Target, a SAP domain-containing protein from Alligator mississippiensis: MADEYDHMTVVDLKELMKERGLPVRNEQKREYLIKILCDNDQAARSPPPAHTEPTGGPKGLSFEWDFRKYQLQLEAEEREHKFKHELELDRMELETKHQCEELEAQCQHEKEQHEQEARKAQHQ

Starting design, an 84-residue minibinder: SNEIEFRVRGLRFFLVQDKSGRWLIIVVPERYGRARVFPVDPSMDEVFREAGLDMDGVDLSNLSPEQRRRLRRRMRRRMRRLLQ

Folding the sequences together gives this model.
Amino acid sequence: MADEYDHMTVVDLKELMKERGLPVRNEQKREYLIKILCDNDQAARSPPPAHTEPTGGPKGLSFEWDFRKYQLQLEAEEREHKFKHELELDRMELETKHQCEELEAQCQHEKEQHEQEARKAQHQ
Amino acid sequence: SNEIEFRVRGLRFFLVQDKSGRWLIIVVPERYGRARVFPVDPSMDEVFREAGLDMDGVDLSNLSPEQRRRLRRRMRRRMRRLLQ
């Protein structure tokens, strides 16, 4: 995302969308507004670096080619999100284990203190 | 507000015209992934013709409800085929 859009309010973003003739709906989230504006910038400028066709792909099928690349990109993003989710669950599990180990140590310490106090009471 | 919306396989599609009259397809995933804007190119002329429309001579704001339904159905079908 461009830094300029990251600093704009939702009201500013919606106004810019209206200026460009792009649809503005109440349900659109800030992140969607920014993404739409960024993609519109790219599409309107037609900035096709030669490396966007590294194999010399068919010229007459540019929408289908671009849409297919987008599908692959979405699949990669989904795999990344699933992987990050799995890592977060593992992290939470380790934190829980650590907390349980700390509680067990505390309980053992308290048990030992009570046993010491009981022995002291017997020697009086 | 002047758009044709449909859903296919976890993606929301918006068919729109910008201020210059160019047709655009906006794709928004329902769960994960980044949205994307695609310019409609001449390969889509057939979809408009199947809906009884000329892509270059049509203003989205002037379409009848029936024309909008037909265009929506044809475009949805095209995107469904591409998503196979």

The site has two main parts. One includes target loop residues P23 and R25 and helical residues Y32, K35, I36 and D39. The other is a helical stretch where target F63, F67, Y70 and L74 offer a largely nonpolar surface, flanked by acidic E64 and E77.

All structures and outcomes here are computed, not measured. Each trial mutates two binder residues in the current lead, initially the starting design.

## Trial 1

Problem: Binder D18 grazes target R20 and G21, while binder V28 rests against target Y32. What do D18->Y and V28->I do?

Solution: The modelled interface deteriorates, and the pair is dropped. No reliable pose emerges to show whether either larger side chain causes crowding.

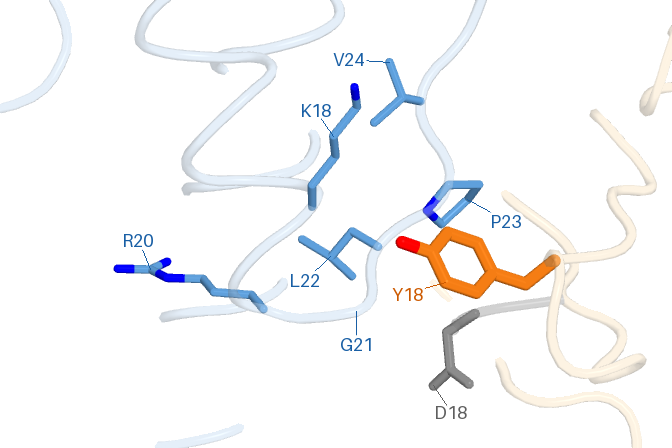
D18->Y near target R20 and G21, with the old side chain gray, the new one orange and target residues blue. In every panel, a dashed line is a polar contact in that particular model; the text goes by what most predictions agree on, which may be fewer bonds.

## Trial 2

Problem: Binder loop residue E3 forms a salt bridge with target R25, and helix residue M44 touches target F63. How do E3->I and M44->V fare?

Solution: They are predicted to be damaging and are discarded. I3 trades the bridge for packing against target P23, and V44 still reaches F63. Neither mutation can be singled out.

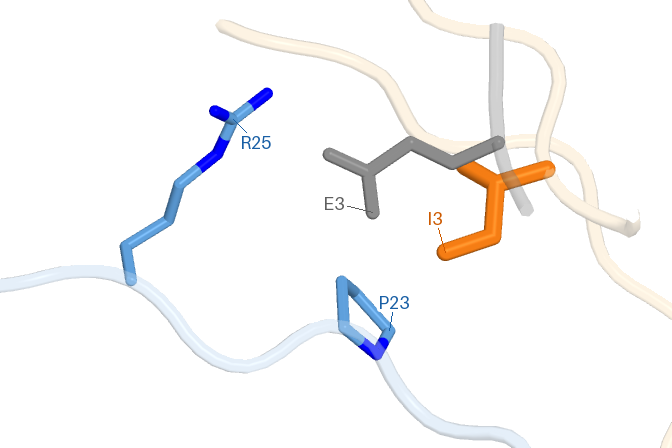
E3->I beside target P23 and R25.

## Trial 3

Problem: On the binder's fourth strand, F38 nestles among target F63, D66, F67 and Y70. Binder R78 pairs with target E64. What follows from F38->A and R78->Q?

Solution: The modelled interface deteriorates sharply, leaving no trustworthy pose, and the current lead stays. Alanine removes the ring and glutamine the charge, so lost packing and ion pairing may both contribute.

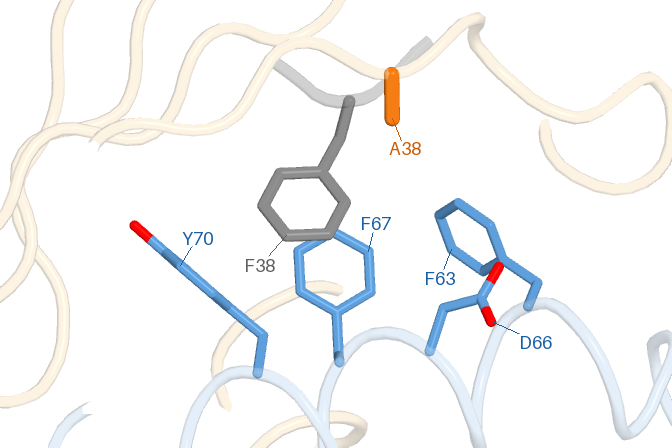
F38->A among target F63, D66, F67 and Y70.

## Trial 4

Problem: On the binder's third strand, I26 meets target P23 and V27 meets target Y70. What happens with I26->L and V27->F?

Solution: Predicted to be very damaging, the pair is rejected. The pose is uncertain, but both mutations remove strand-favoring beta-branched residues, and phenylalanine may be too bulky here.

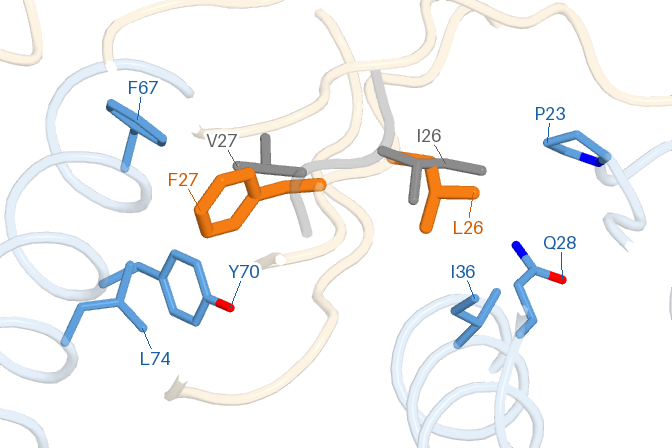
I26->L and V27->F near target P23, I36 and Y70.

## Trial 5

Problem: Binder loop residue R34 makes backbone hydrogen bonds to target Y70 and E77 and a salt bridge with E77. Its neighbor A35 brushes target K35, D39 and Y70. What do R34->T and A35->V bring?

Solution: The modelled interface improves, and this becomes the current lead. T34 keeps the backbone bonds, swaps the bridge for a hydrogen bond and touches target K35. V35 packs against target Y32 and K35, while the binder's own Y32 gains target E78. Fuller packing around the loop probably helps, though the credit cannot be divided.

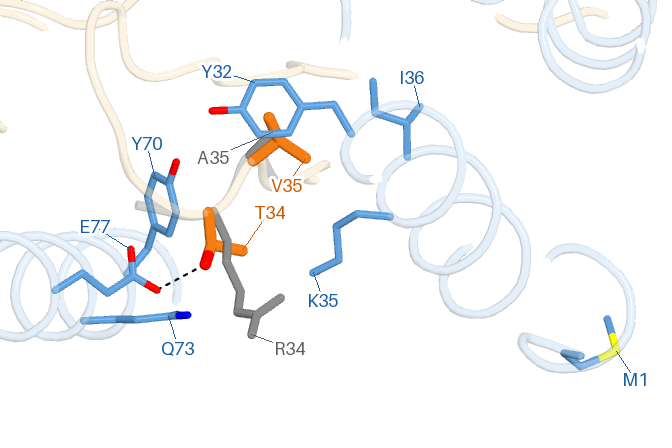
R34->T and A35->V with target Y32, K35, Y70 and E77.

## Trial 6

Problem: Binder strand residue L11 lies against target L74, and loop residue D56 skims target H51. Do L11->F and D56->N change the picture?

Solution: They are predicted to be tolerated, without displacing the current lead. F11 keeps L74, suggesting that a ring also suits this nonpolar spot, while N56 has no lasting contact. Binder T34 loses its bonds to target E77, perhaps offset by new packing elsewhere.

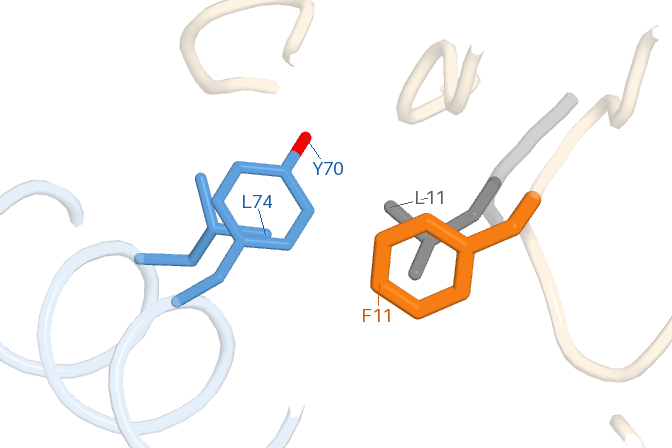
L11->F beside target Y70 and L74.

## Trial 7

Problem: Binder D41 hydrogen-bonds to the backbone of target F63, and binder P42 lightly touches target P49 and H51. How do D41->S and P42->M fare?

Solution: The modelled interface deteriorates greatly, so neither is kept. No dependable pose remains. Aspartate followed by proline often starts a helix, so the pair may shape the binder's first helix.

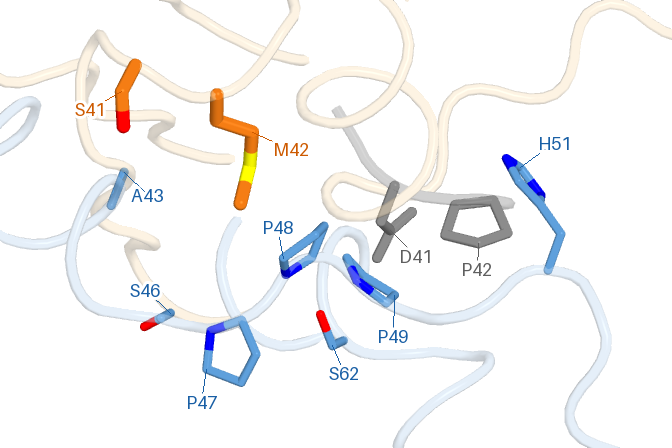
D41->S and P42->M, laid onto the earlier pose, near target P49, H51 and S62.

## Trial 8

Problem: Binder Y32 leans on target E78 and H81. Binder R36 packs against target Y70, near the like charge of target K35. What comes of Y32->T and R36->I?

Solution: The pair is predicted to be severely damaging and is set aside. The pose is unresolved, but losing the reach of two long side chains may outweigh any relief from repulsion.

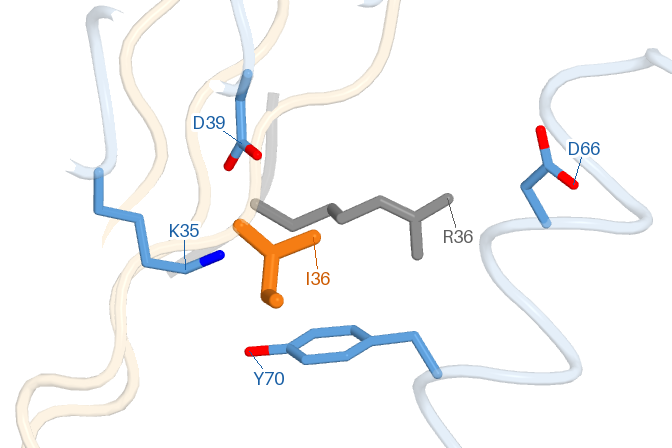
R36->I near target K35, D39 and Y70.

## Trial 9

Problem: Binder strand residue R12 sits near target R25, also positive, and binder P42 grazes target P49 and H51. What do R12->L and P42->A do?

Solution: The modelled interface deteriorates steeply, and the current lead stands. No credible pose explains why. Both replacements of P42 accompany large losses, hinting at a structural role, though neither is tested alone.

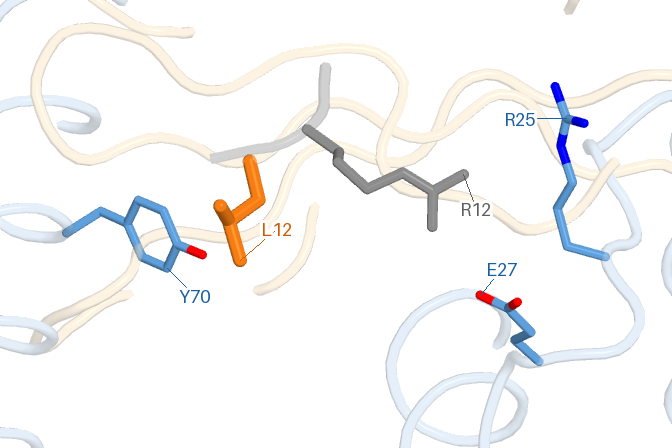
R12->L, laid onto the earlier pose, near target R25 and E27.

## Trial 10

Problem: Binder E3 touches target P23 and pairs with R25, while binder I25 meets target F63. What is the effect of E3->A and I25->L?

Solution: They are predicted to be damaging and are not retained. A3 makes no steady contact, and L25 keeps F63. Lost loop contact or altered strand packing could contribute, but the cause remains open.

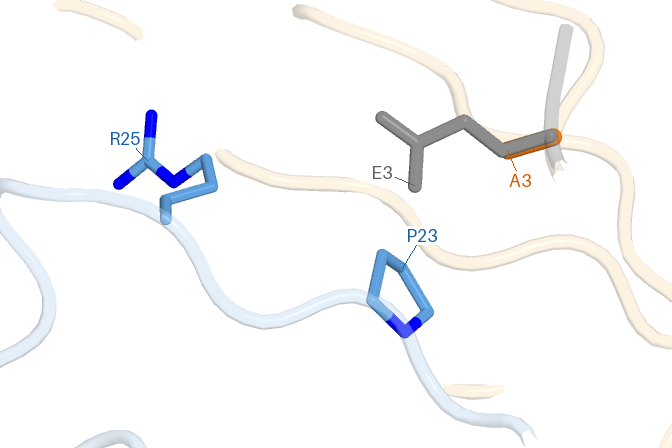
E3->A beside target P23 and R25.

## Trial 11

Problem: Binder D18 brushes target R20, G21, L22 and N40. On the binder's second helix, L82 contacts target F63, E64 and F67. What follows from D18->Y and L82->V?

Solution: The modelled interface deteriorates markedly, and both are dropped. Y18 hydrogen-bonds to target N40 and packs against N40 and A44, while V82 keeps its partners. However, binder K19 loses target R20 and binder L11 loses target L74, so accommodating the ring may disturb other contacts.

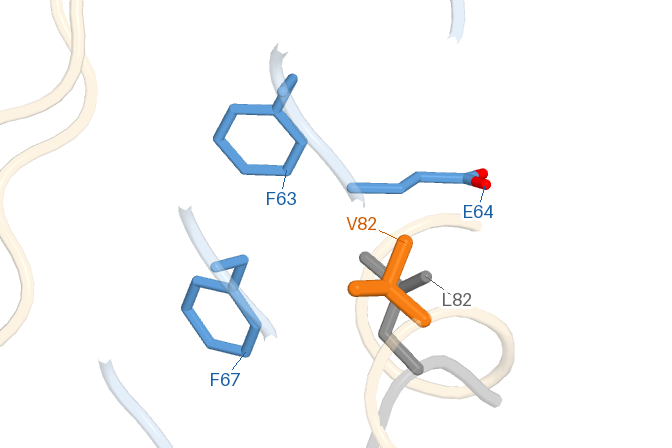
L82->V against target F63, E64 and F67.

## Trial 12

Problem: Binder strand residue R22 hydrogen-bonds to the backbone of target A43 and touches A44. Binder V35 rests on target Y32 and K35. How do R22->M and V35->P fare?

Solution: They are predicted to be advantageous and enter the current lead. M22 packs against A43. P35 keeps valine's partners, adding target I36 and a backbone hydrogen bond to K35. Binder D18 also gains a hydrogen bond to target N40. Proline may hold the loop in a fitting shape, although methionine could contribute too.

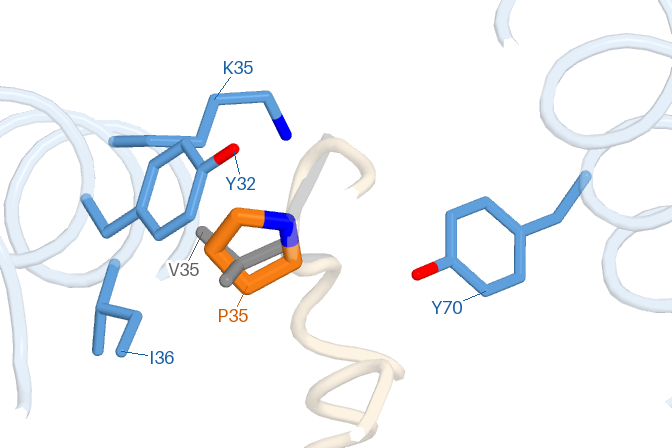
V35->P among target Y32, K35 and I36.

## Trial 13

Problem: Binder D18 now bonds to target N40, and binder L82 still meets target F63, E64 and F67. What happens with D18->F and L82->T?

Solution: Predicted to be highly damaging, both are discarded. F18 packs against target L22 and N40, while T82 hydrogen-bonds to E64 but loses F63. Binder K19 again lets go of target R20, adding to the suspicion that a ring at 18 unsettles the adjoining loop.

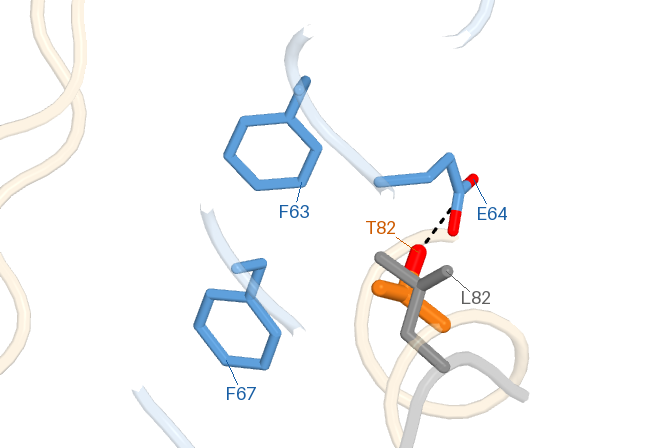
L82->T against target F63, E64 and F67.

## Trial 14

Problem: Binder L11 touches target L74, and binder P39, on the fourth strand, meets target A43 and P48. What do L11->N and P39->I bring?

Solution: The modelled interface deteriorates badly, so the current lead remains. N11 scarcely reaches L74, while I39 adds target P47. A polar amide probably suits leucine poorly, though losing proline's rigidity may also matter.

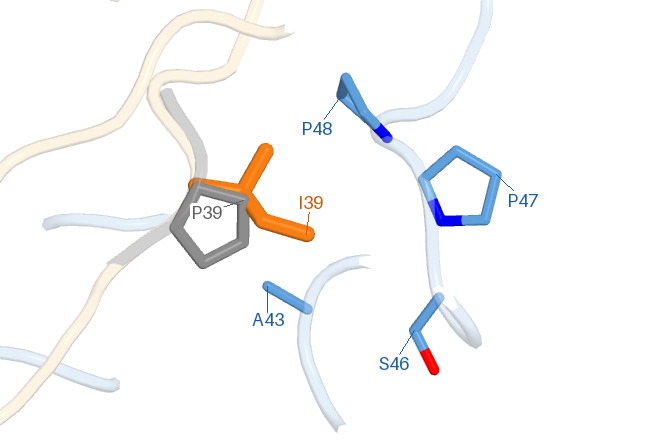
P39->I beside target A43, P47 and P48.

## Trial 15

Problem: Binder E3 and E5 both form salt bridges with target R25. What comes of E3->H and E5->D?

Solution: The modelled interface holds about level, and the current lead is unchanged. H3 only grazes target P23, and D5 has no steady partner. The bridges appear dispensable here, perhaps because water competes for these charges.

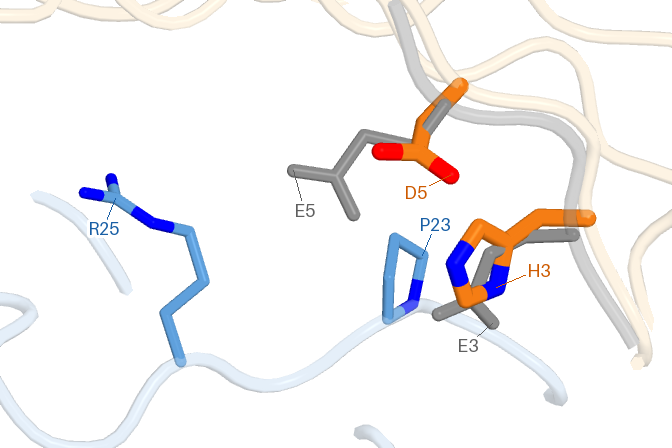
E3->H and E5->D near target P23 and R25.

## Trial 16

Problem: Binder F38 contacts target F63, D66, F67 and Y70, and binder L82 contacts target F63, E64 and F67. How do F38->L and L82->A fare?

Solution: The pair is predicted to be tolerated but is not adopted. L38 keeps all but Y70, A82 retains only F67, and binder R36 gains a salt bridge with target D39. Leucine apparently supplies enough nonpolar bulk. Tolerance of A82 also points toward position 18 in trials 11 and 13, although valine and threonine suit helices less well than alanine.

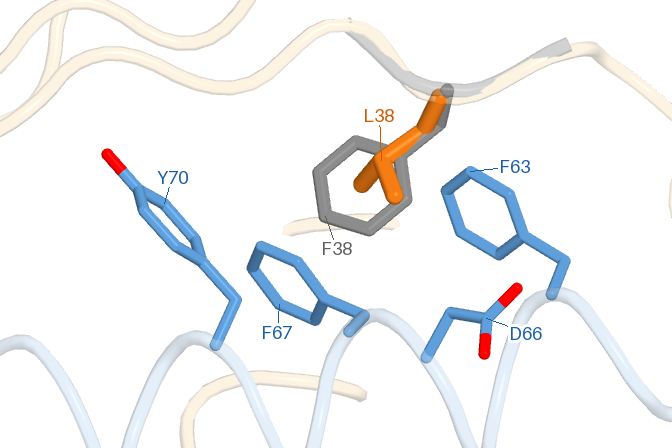
F38->L among target F63, D66, F67 and Y70.

## Trial 17

Problem: Binder K19 packs against target R20, their backbones hydrogen-bonded. Binder P35 meets target Y32, K35 and I36. What do K19->F and P35->G do?

Solution: The modelled interface deteriorates severely, and neither is kept. The pose shifts, F19 has no stable contact, G35 merely brushes target Y70, and the bridges to target R25 vanish. A looser loop and the lost hold on R20 are both plausible causes.

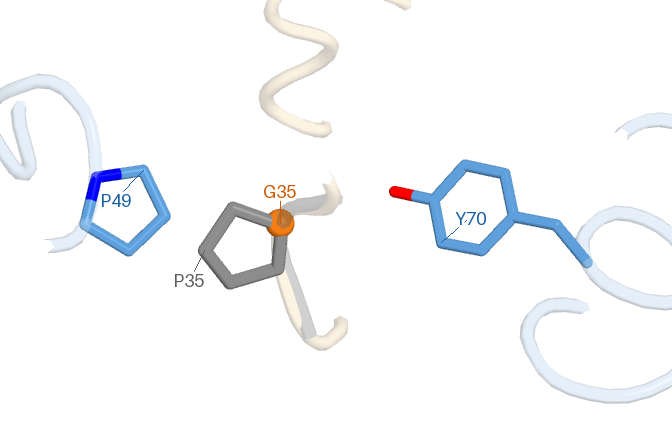
P35->G near target P49 and Y70, with the old binder laid onto the new pose.

## What the target wants

The best design comes from trial 12. It differs from the start by R22->M, R34->T and A35->P, and its modelled interface is confident and greatly improved.

Final sequence: SNEIEFRVRGLRFFLVQDKSGMWLIIVVPERYGTPRVFPVDPSMDEVFREAGLDMDGVDLSNLSPEQRRRLRRRMRRRMRRLLQ

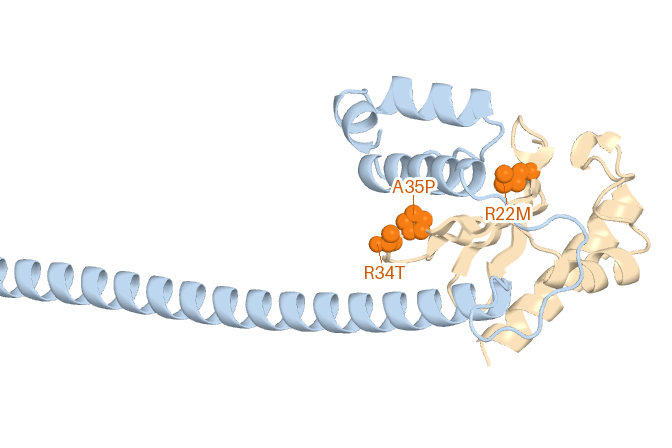
The final complex, with the target pale blue, the binder pale orange and side chains that differ from the start as orange spheres.

The predictions favor nonpolar cover for target F63, F67, Y70 and L74, supplied by binder positions including 11, 25, 27 and 38. Leucine or phenylalanine serves at 11 and 38. They also favor binder T34 and P35, bonding to target Y70 and E77 and packing against target Y32, K35 and I36, with binder M22 against target A43. Salt bridges to target R25 appear optional.

Because mutations come in pairs, the cautions are inferences. In the binder, the predictions favor keeping K19, Y32, R36, D41 and P42, and avoiding rings at 18 or 27, asparagine at 11, glycine at 35, alanine at 38 and beta-branched residues at 82.